# Editing a nanobody against a LysM domain-containing protein

The target is a LysM domain-containing protein from Microbacteriaceae.

Target sequence: MAEAPAPELTGNPEVPAEPIPEGPAVDLGAIPGAQAAPEYDGAGNPISYTVIEGDSFFDIAQRFDLPMQQLLRMNPKVAGLGEDIYLRQVINLDWTKTG

Starting nanobody, numbered sequentially along the chain: QVQLVESGGGLVQAGGSLRLSCAASGRTDSIYFMGWFRQAQGKEREFVATIRWSGGRTYYTNSVKGRFTISRDDATNTVYLQMNSLKPEDTAIYYCAAIPNGLIAGIRQVGSYGYWGQGTQVTVSS

Here is the predicted structure of the unmutated complex.
Amino acid sequence: MAEAPAPELTGNPEVPAEPIPEGPAVDLGAIPGAQAAPEYDGAGNPISYTVIEGDSFFDIAQRFDLPMQQLLRMNPKVAGLGEDIYLRQVINLDWTKTG
Amino acid sequence: QVQLVESGGGLVQAGGSLRLSCAASGRTDSIYFMGWFRQAQGKEREFVATIRWSGGRTYYTNSVKGRFTISRDDATNTVYLQMNSLKPEDTAIYYCAAIPNGLIAGIRQVGSYGYWGQGTQVTVSS
Repeated sequence: MAEAPAPELTGNPEVPAEPIPEGPAVDLGAIPGAQAAPEYDGAGNPISYTVIEGDSFFDIAQRFDLPMQQLLRMNPKVAGLGEDIYLRQVINLDWTKTG
Repeated sequence: QVQLVESGGGLVQAGGSLRLSCAASGRTDSIYFMGWFRQAQGKEREFVATIRWSGGRTYYTNSVKGRFTISRDDATNTVYLQMNSLKPEDTAIYYCAAIPNGLIAGIRQVGSYGYWGQGTQVTVSS
């Protein structure tokens, strides 16, 4: 994975590299910054994640194998590049829904 | 409900290749992910590679990326692990495993896998 530097300076990401088709989240397992248990649907797809101390939006995206752009679109209440997430905030992981 | 049978293990020189197979039978329409773990003598069972049953998305532990390839033959419900550029540290019992549904810890976690094969020994000599 290429690390993206903080692209906030332009206010818009440059035309993205190759678009990756959106798809469901896959729980790769807990990591630093995304250690809480998510909710799953009946097939095992993660559908929501409740923020705990020390989490970051970036690490949530990494754990659930979602591009940051997709996770932001799925969570329109999250500002910027995810820097303003709060304890007990529920992050939507169901790619068929927003919010 | 799901039975898993591995084959293809054996003795191989460092730098060599082996292909492991795991045939799934029974309620295979309920499989979410299917993949491979390994256990070296004296160590805990560790994740190697897994493939999503629908759509074929693959995941690998870092130490095998570029050397091992997991694939699935849809017609035979068989998952393969092609192991190239083998090293002595790859020596282990390799277990096929499947997640039926109801993920509990993540696809890389041993506890998420509810069905297991008997294991097949892979020995890489230097």

All structures and effects on binding here are a prediction model's estimates, and none has been measured.

1. What does R57S/G102K do to the starting nanobody, the first parent? It underperforms in silico. In the binder's CDR2, R57 forms a salt bridge with target D65, while G102 in CDR3 grazes target G42, A43 and G44. The variant cannot be placed reliably. Either the lost charge or the added bulk could be responsible.

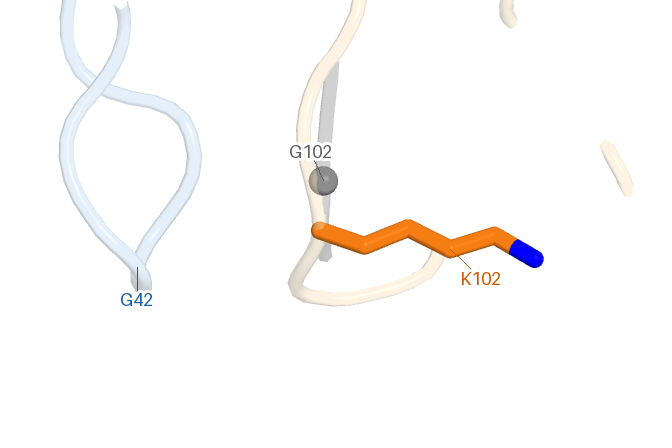
G102K near target G42, with the old side chain gray, the new one orange and target residues blue. The close-ups each come from a single predicted structure, whose polar contacts are dashed; the description keeps to bonds found in a majority of the models.

2. How does Y59W fare in CDR2? The predicted effect is strongly negative. Binder Y59 rests against target V26, L28 and D65 and hydrogen-bonds to D65. Tryptophan leaves the binding mode uncertain, perhaps because it is larger and lacks the hydroxyl.

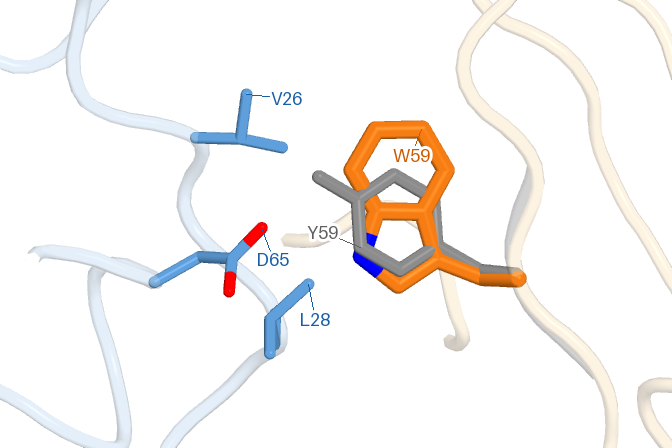
Y59W overlaid on the parent's pose, with target V26, L28 and D65.

3. What follows from Y32R/Y59F? The pair comes out far behind in the prediction, with no dependable placement. In the parent, CDR1's Y32 lies against target G44 and hydrogen-bonds to target N45. The edits remove that ring and the hydroxyl of binder Y59 together, so this trial cannot separate their costs.

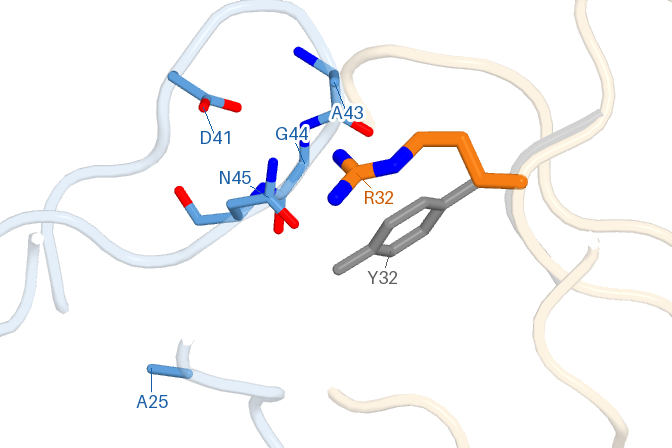
Y32R overlaid on the parent's pose, with target A25, D41, A43, G44 and N45.

4. What is the effect of Y59R? It is predicted to be highly deleterious. Arginine could in principle pair with target D65, yet no convincing complex emerges. A flexible, charged chain is probably a poor substitute for a ring against the hydrophobic target residues V26 and L28.

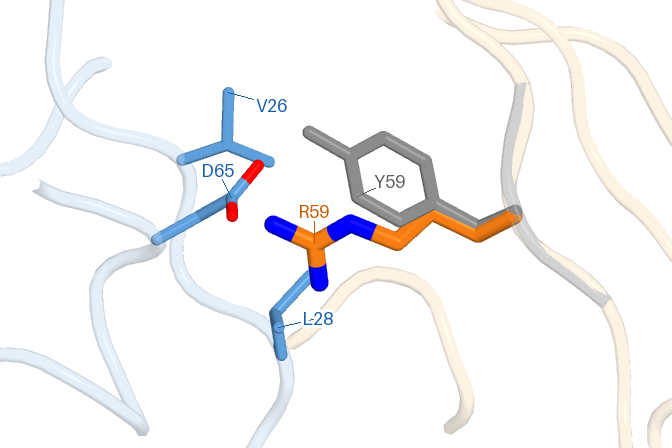
Y59R overlaid on the parent's pose, with target V26, L28 and D65.

5. Where does L103F/I107T, in CDR3, leave the design? It underperforms badly in silico. Binder L103 touches target Y40 and G44, while I107 nestles against target V26 and L28 and shares a backbone hydrogen bond with target D27. The variant's position is unresolved. Phenylalanine may crowd its site, or polar threonine may cover the hydrophobic patch poorly.

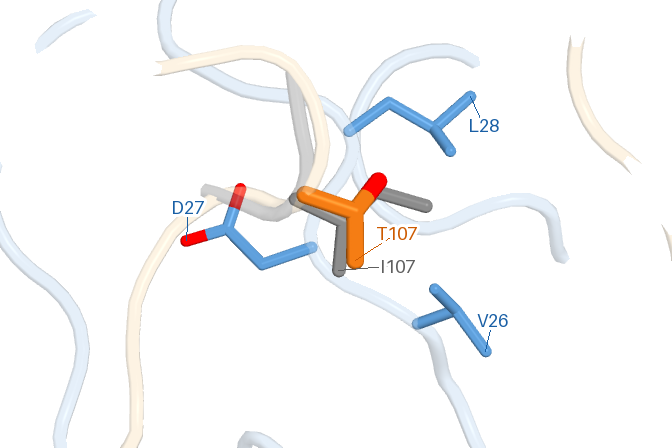
I107T overlaid on the parent's pose, with target V26, D27 and L28.

6. How does G102R/I104T compare with the parent? It falls far behind in the prediction and has no trustworthy docking. Both original residues make only light contact, G102 with target G42 to G44 and I104 with target Y40. Those contacts explain little, though arginine may need room that glycine does not.

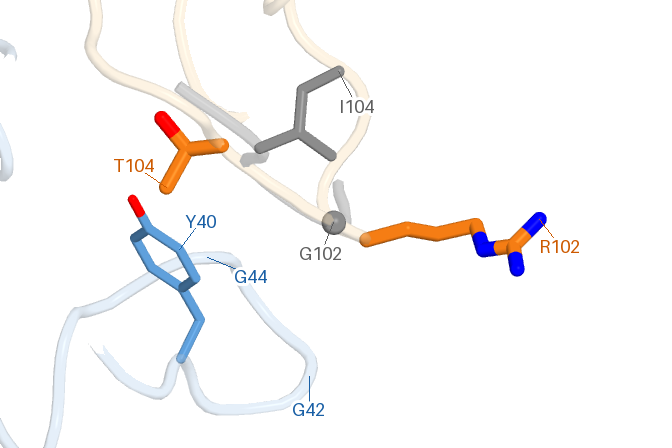
G102R/I104T overlaid on the parent's pose, with target Y40, G42 and G44.

7. What happens with R57Y? The predicted effect is sharply negative, and the arrangement of the complex becomes doubtful. Tyrosine cannot reproduce the salt bridge to target D65. Since this edit stands alone, it suggests that arginine's charge and reach matter here.

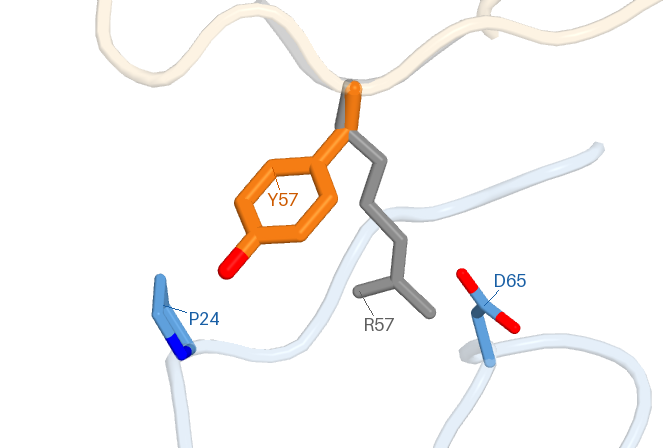
R57Y overlaid on the parent's pose, with target P24 and D65.

8. What does L103P do? It outperforms the parent in silico and is carried forward. Leucine leaned on target Y40 and G44, whereas proline only brushes Y40. Elsewhere, however, binder Y32 gains contact with target A43 and N45, and binder I104 gains a backbone hydrogen bond to target Y40. Proline restricts the backbone, so it may hold CDR3 in a shape that seats the surrounding residues better.

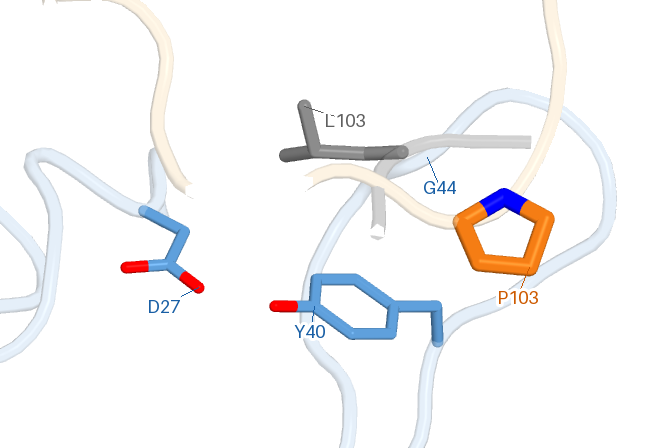
L103P with target D27, Y40 and G44.

9. How does Y59F fare on the new parent? It comes out behind in the prediction. Phenylalanine keeps the contacts with target V26, L28 and D65 but loses the hydrogen bond to D65. The ring thus seems sufficient to keep the pose, with the hydroxyl making a contribution of its own.

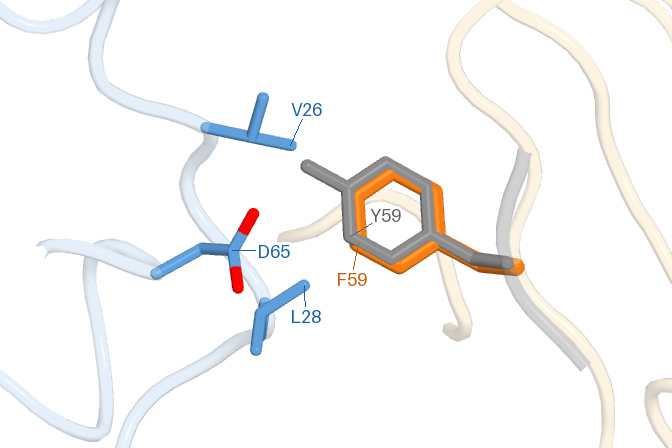
Y59F with target V26, L28 and D65.

10. What comes of Y32W/R108Y? The pair is predicted to be very deleterious. Binder Y32 now lies along target A43, G44 and N45, hydrogen-bonding to N45 and the G44 backbone. R108, in CDR3, contacts target L28 and hydrogen-bonds to its backbone. The variant has no clear binding mode. Tryptophan may fit the target loop poorly, but neither edit is isolated.

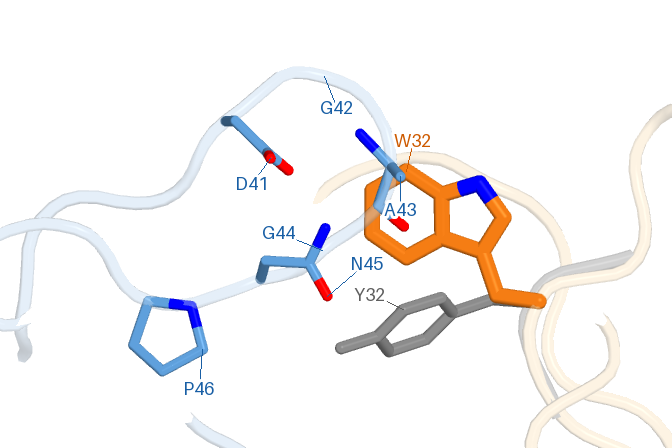
Y32W overlaid on the parent's pose, with target residues D41 to P46.

11. What does I107M change? The design underperforms by a wide margin in silico and cannot be positioned with confidence. Methionine is still hydrophobic, but it is unbranched and more flexible. Isoleucine's compact shape may be needed to fit target V26 and L28 while the backbone pairs with target D27.

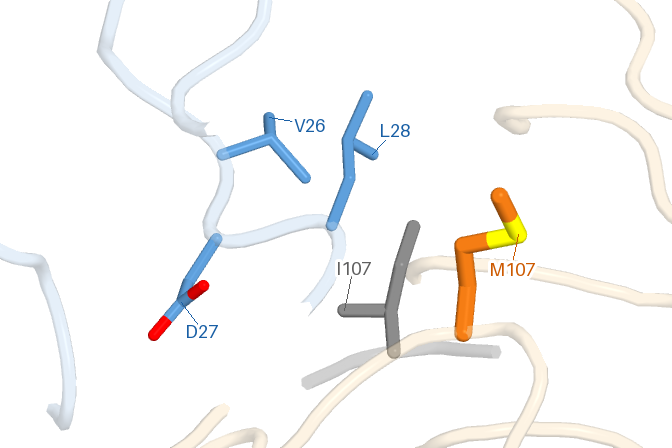
I107M with target V26, D27 and L28.

12. What does Y59R do with P103 in place? The predicted effect is again strongly negative, with no reliable pose. The same result on two parents supports the idea that target V26, L28 and D65 are better served by tyrosine's ring and hydroxyl than by a positive charge.

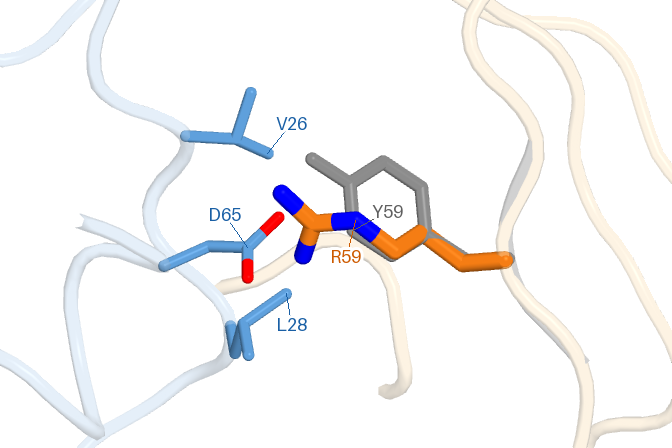
Y59R overlaid on the parent's pose, with target V26, L28 and D65.

13. How does Y32E/G102R perform? It trails far behind in the prediction, and its placement is uncertain. In this parent, binder G102 makes backbone hydrogen bonds with target G42 and A43, a close approach that arginine may obstruct. Glutamate also removes the ring lying along target A43 to N45, so either edit could account for the loss.

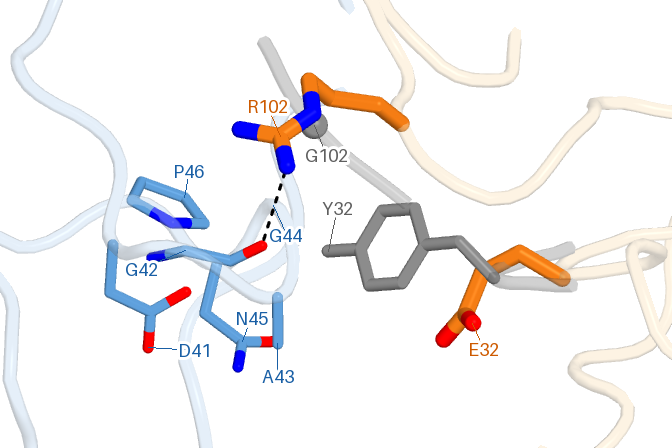
Y32E/G102R with target residues D41 to P46.

14. What is the result of I104D/R108K? It underperforms heavily in silico. Binder I104 rests on target Y40 and bonds to it through the backbone, but aspartate keeps only a faint contact. Lysine likewise just grazes target L28, without arginine's hydrogen bond. Two attachment points fade together, and their shares of the loss are unknown.

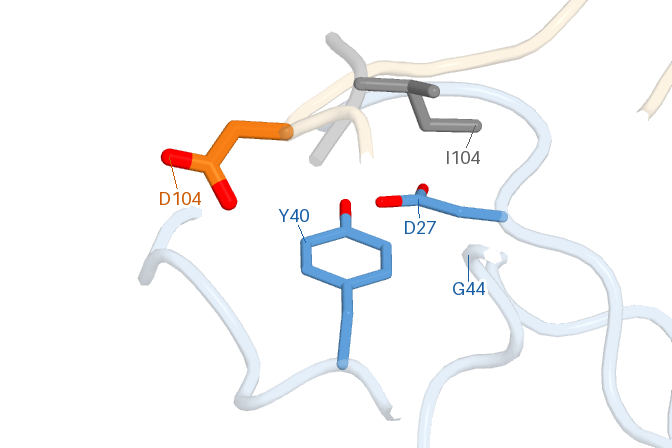
I104D with target D27, Y40 and G44.

15. What about G106R/I107L in CDR3? The predicted effect is strongly negative, with no credible complex. Binder G106 skims target D27, L28 and G29, where arginine may not fit. Leucine moves the branch point of the side chain that meets target V26 and L28. A shape requirement at 107 would agree with trial 11, though the paired edit prevents a firm conclusion.

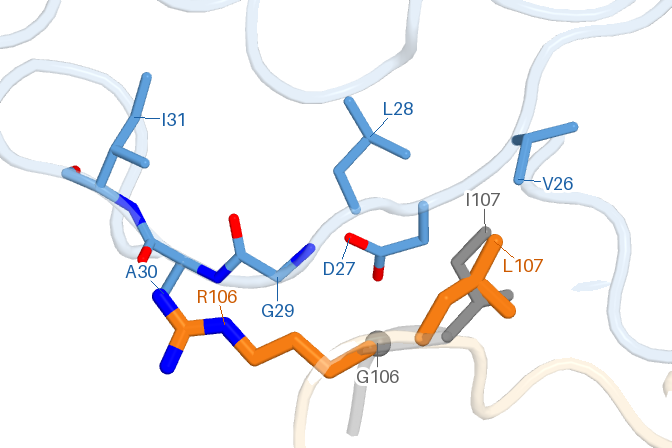
G106R/I107L overlaid on the parent's pose, with target residues V26 to I31.

16. How does I104N/R108Y fare? It is predicted to be beneficial and becomes the parent. Asparagine gives up isoleucine's packing against target Y40, keeps the backbone hydrogen bond to it, and adds a bond to the backbone of target G44. Tyrosine stays against target L28 but loses arginine's hydrogen bond. Asparagine's neutral amide can donate to a backbone carbonyl, which aspartate cannot, but the gain belongs to the pair. The tolerance of Y108 here also points toward Y32W as the likelier problem in trial 10.

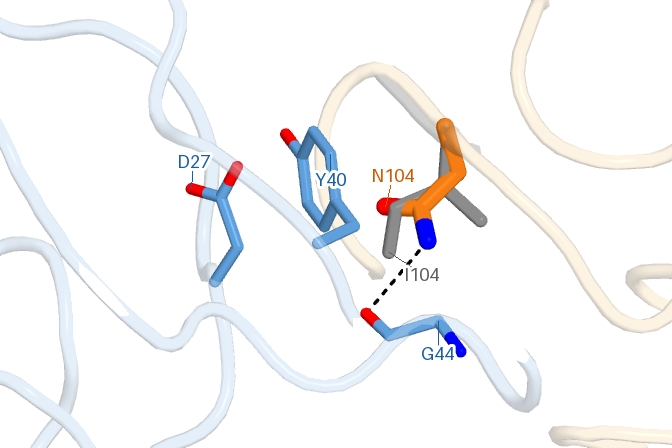
I104N with target D27, Y40 and G44.

17. What does Y32V do? It comes out far behind in the prediction. Tyrosine covered target A43 to N45 and made two hydrogen bonds, while valine only just reaches A43 and G44. The pose shifts, binder G102 loses its backbone bonds to target G42 and A43, and binder N104 loses its bond to target G44. Y32 therefore appears to help hold CDR3 against this loop.

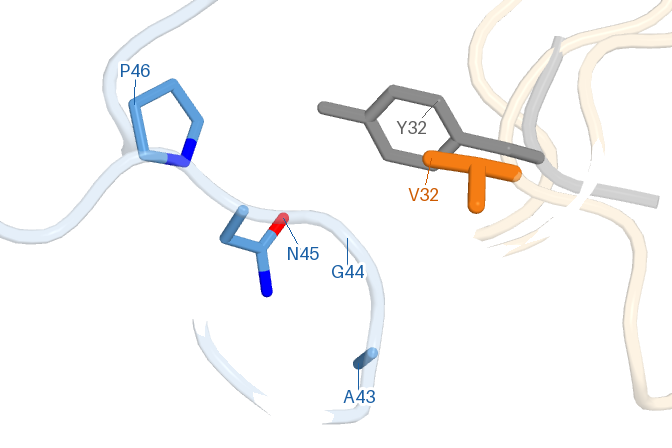
Y32V with target A43, G44, N45 and P46.

The best design is that of trial 16, carrying L103P/I104N/R108Y. It far outperforms the start in silico, and its interface is predicted with confidence.

Final sequence: QVQLVESGGGLVQAGGSLRLSCAASGRTDSIYFMGWFRQAQGKEREFVATIRWSGGRTYYTNSVKGRFTISRDDATNTVYLQMNSLKPEDTAIYYCAAIPNGPNAGIYQVGSYGYWGQGTQVTVSS

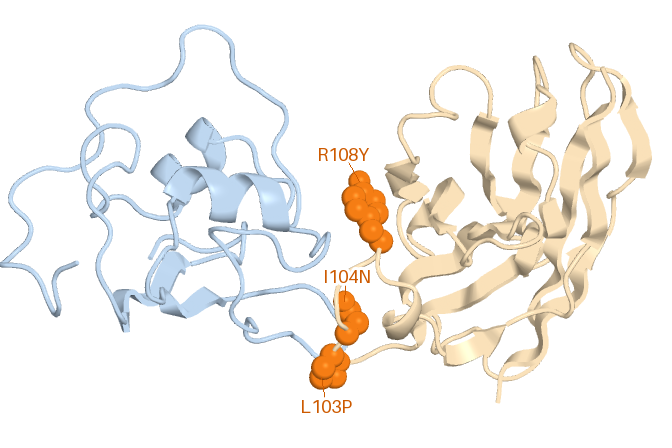
The final complex, with the target pale blue, the binder pale orange and the side chains that differ from the start as orange spheres.

The predictions favor a binder that grips two loop regions of this target. At target Y40 to N45, they favor binder Y32 for its ring and hydrogen bonds, G102 for close backbone pairing, and P103, apparently for loop shape. N104 adds hydrogen bonding, though it was tried only alongside Y108. Binder N101 also touches target A43, and R52 reaches target P24 and N45, but neither was edited.

At target V26 and L28, the predictions favor hydrophobic cover from binder I107 and Y59, joined by F33 and Y108. Next to this patch, target D65 is best met by the hydroxyl of binder Y59 and the positive charge of binder R57.

The edits to avoid are replacements of binder Y32, R57, Y59 or I107, since even the conservative Y59F and I107M lose ground in the prediction. Long, charged side chains at binder G102 or G106 and aspartate at 104 also look unfavorable, although that evidence comes only from paired edits.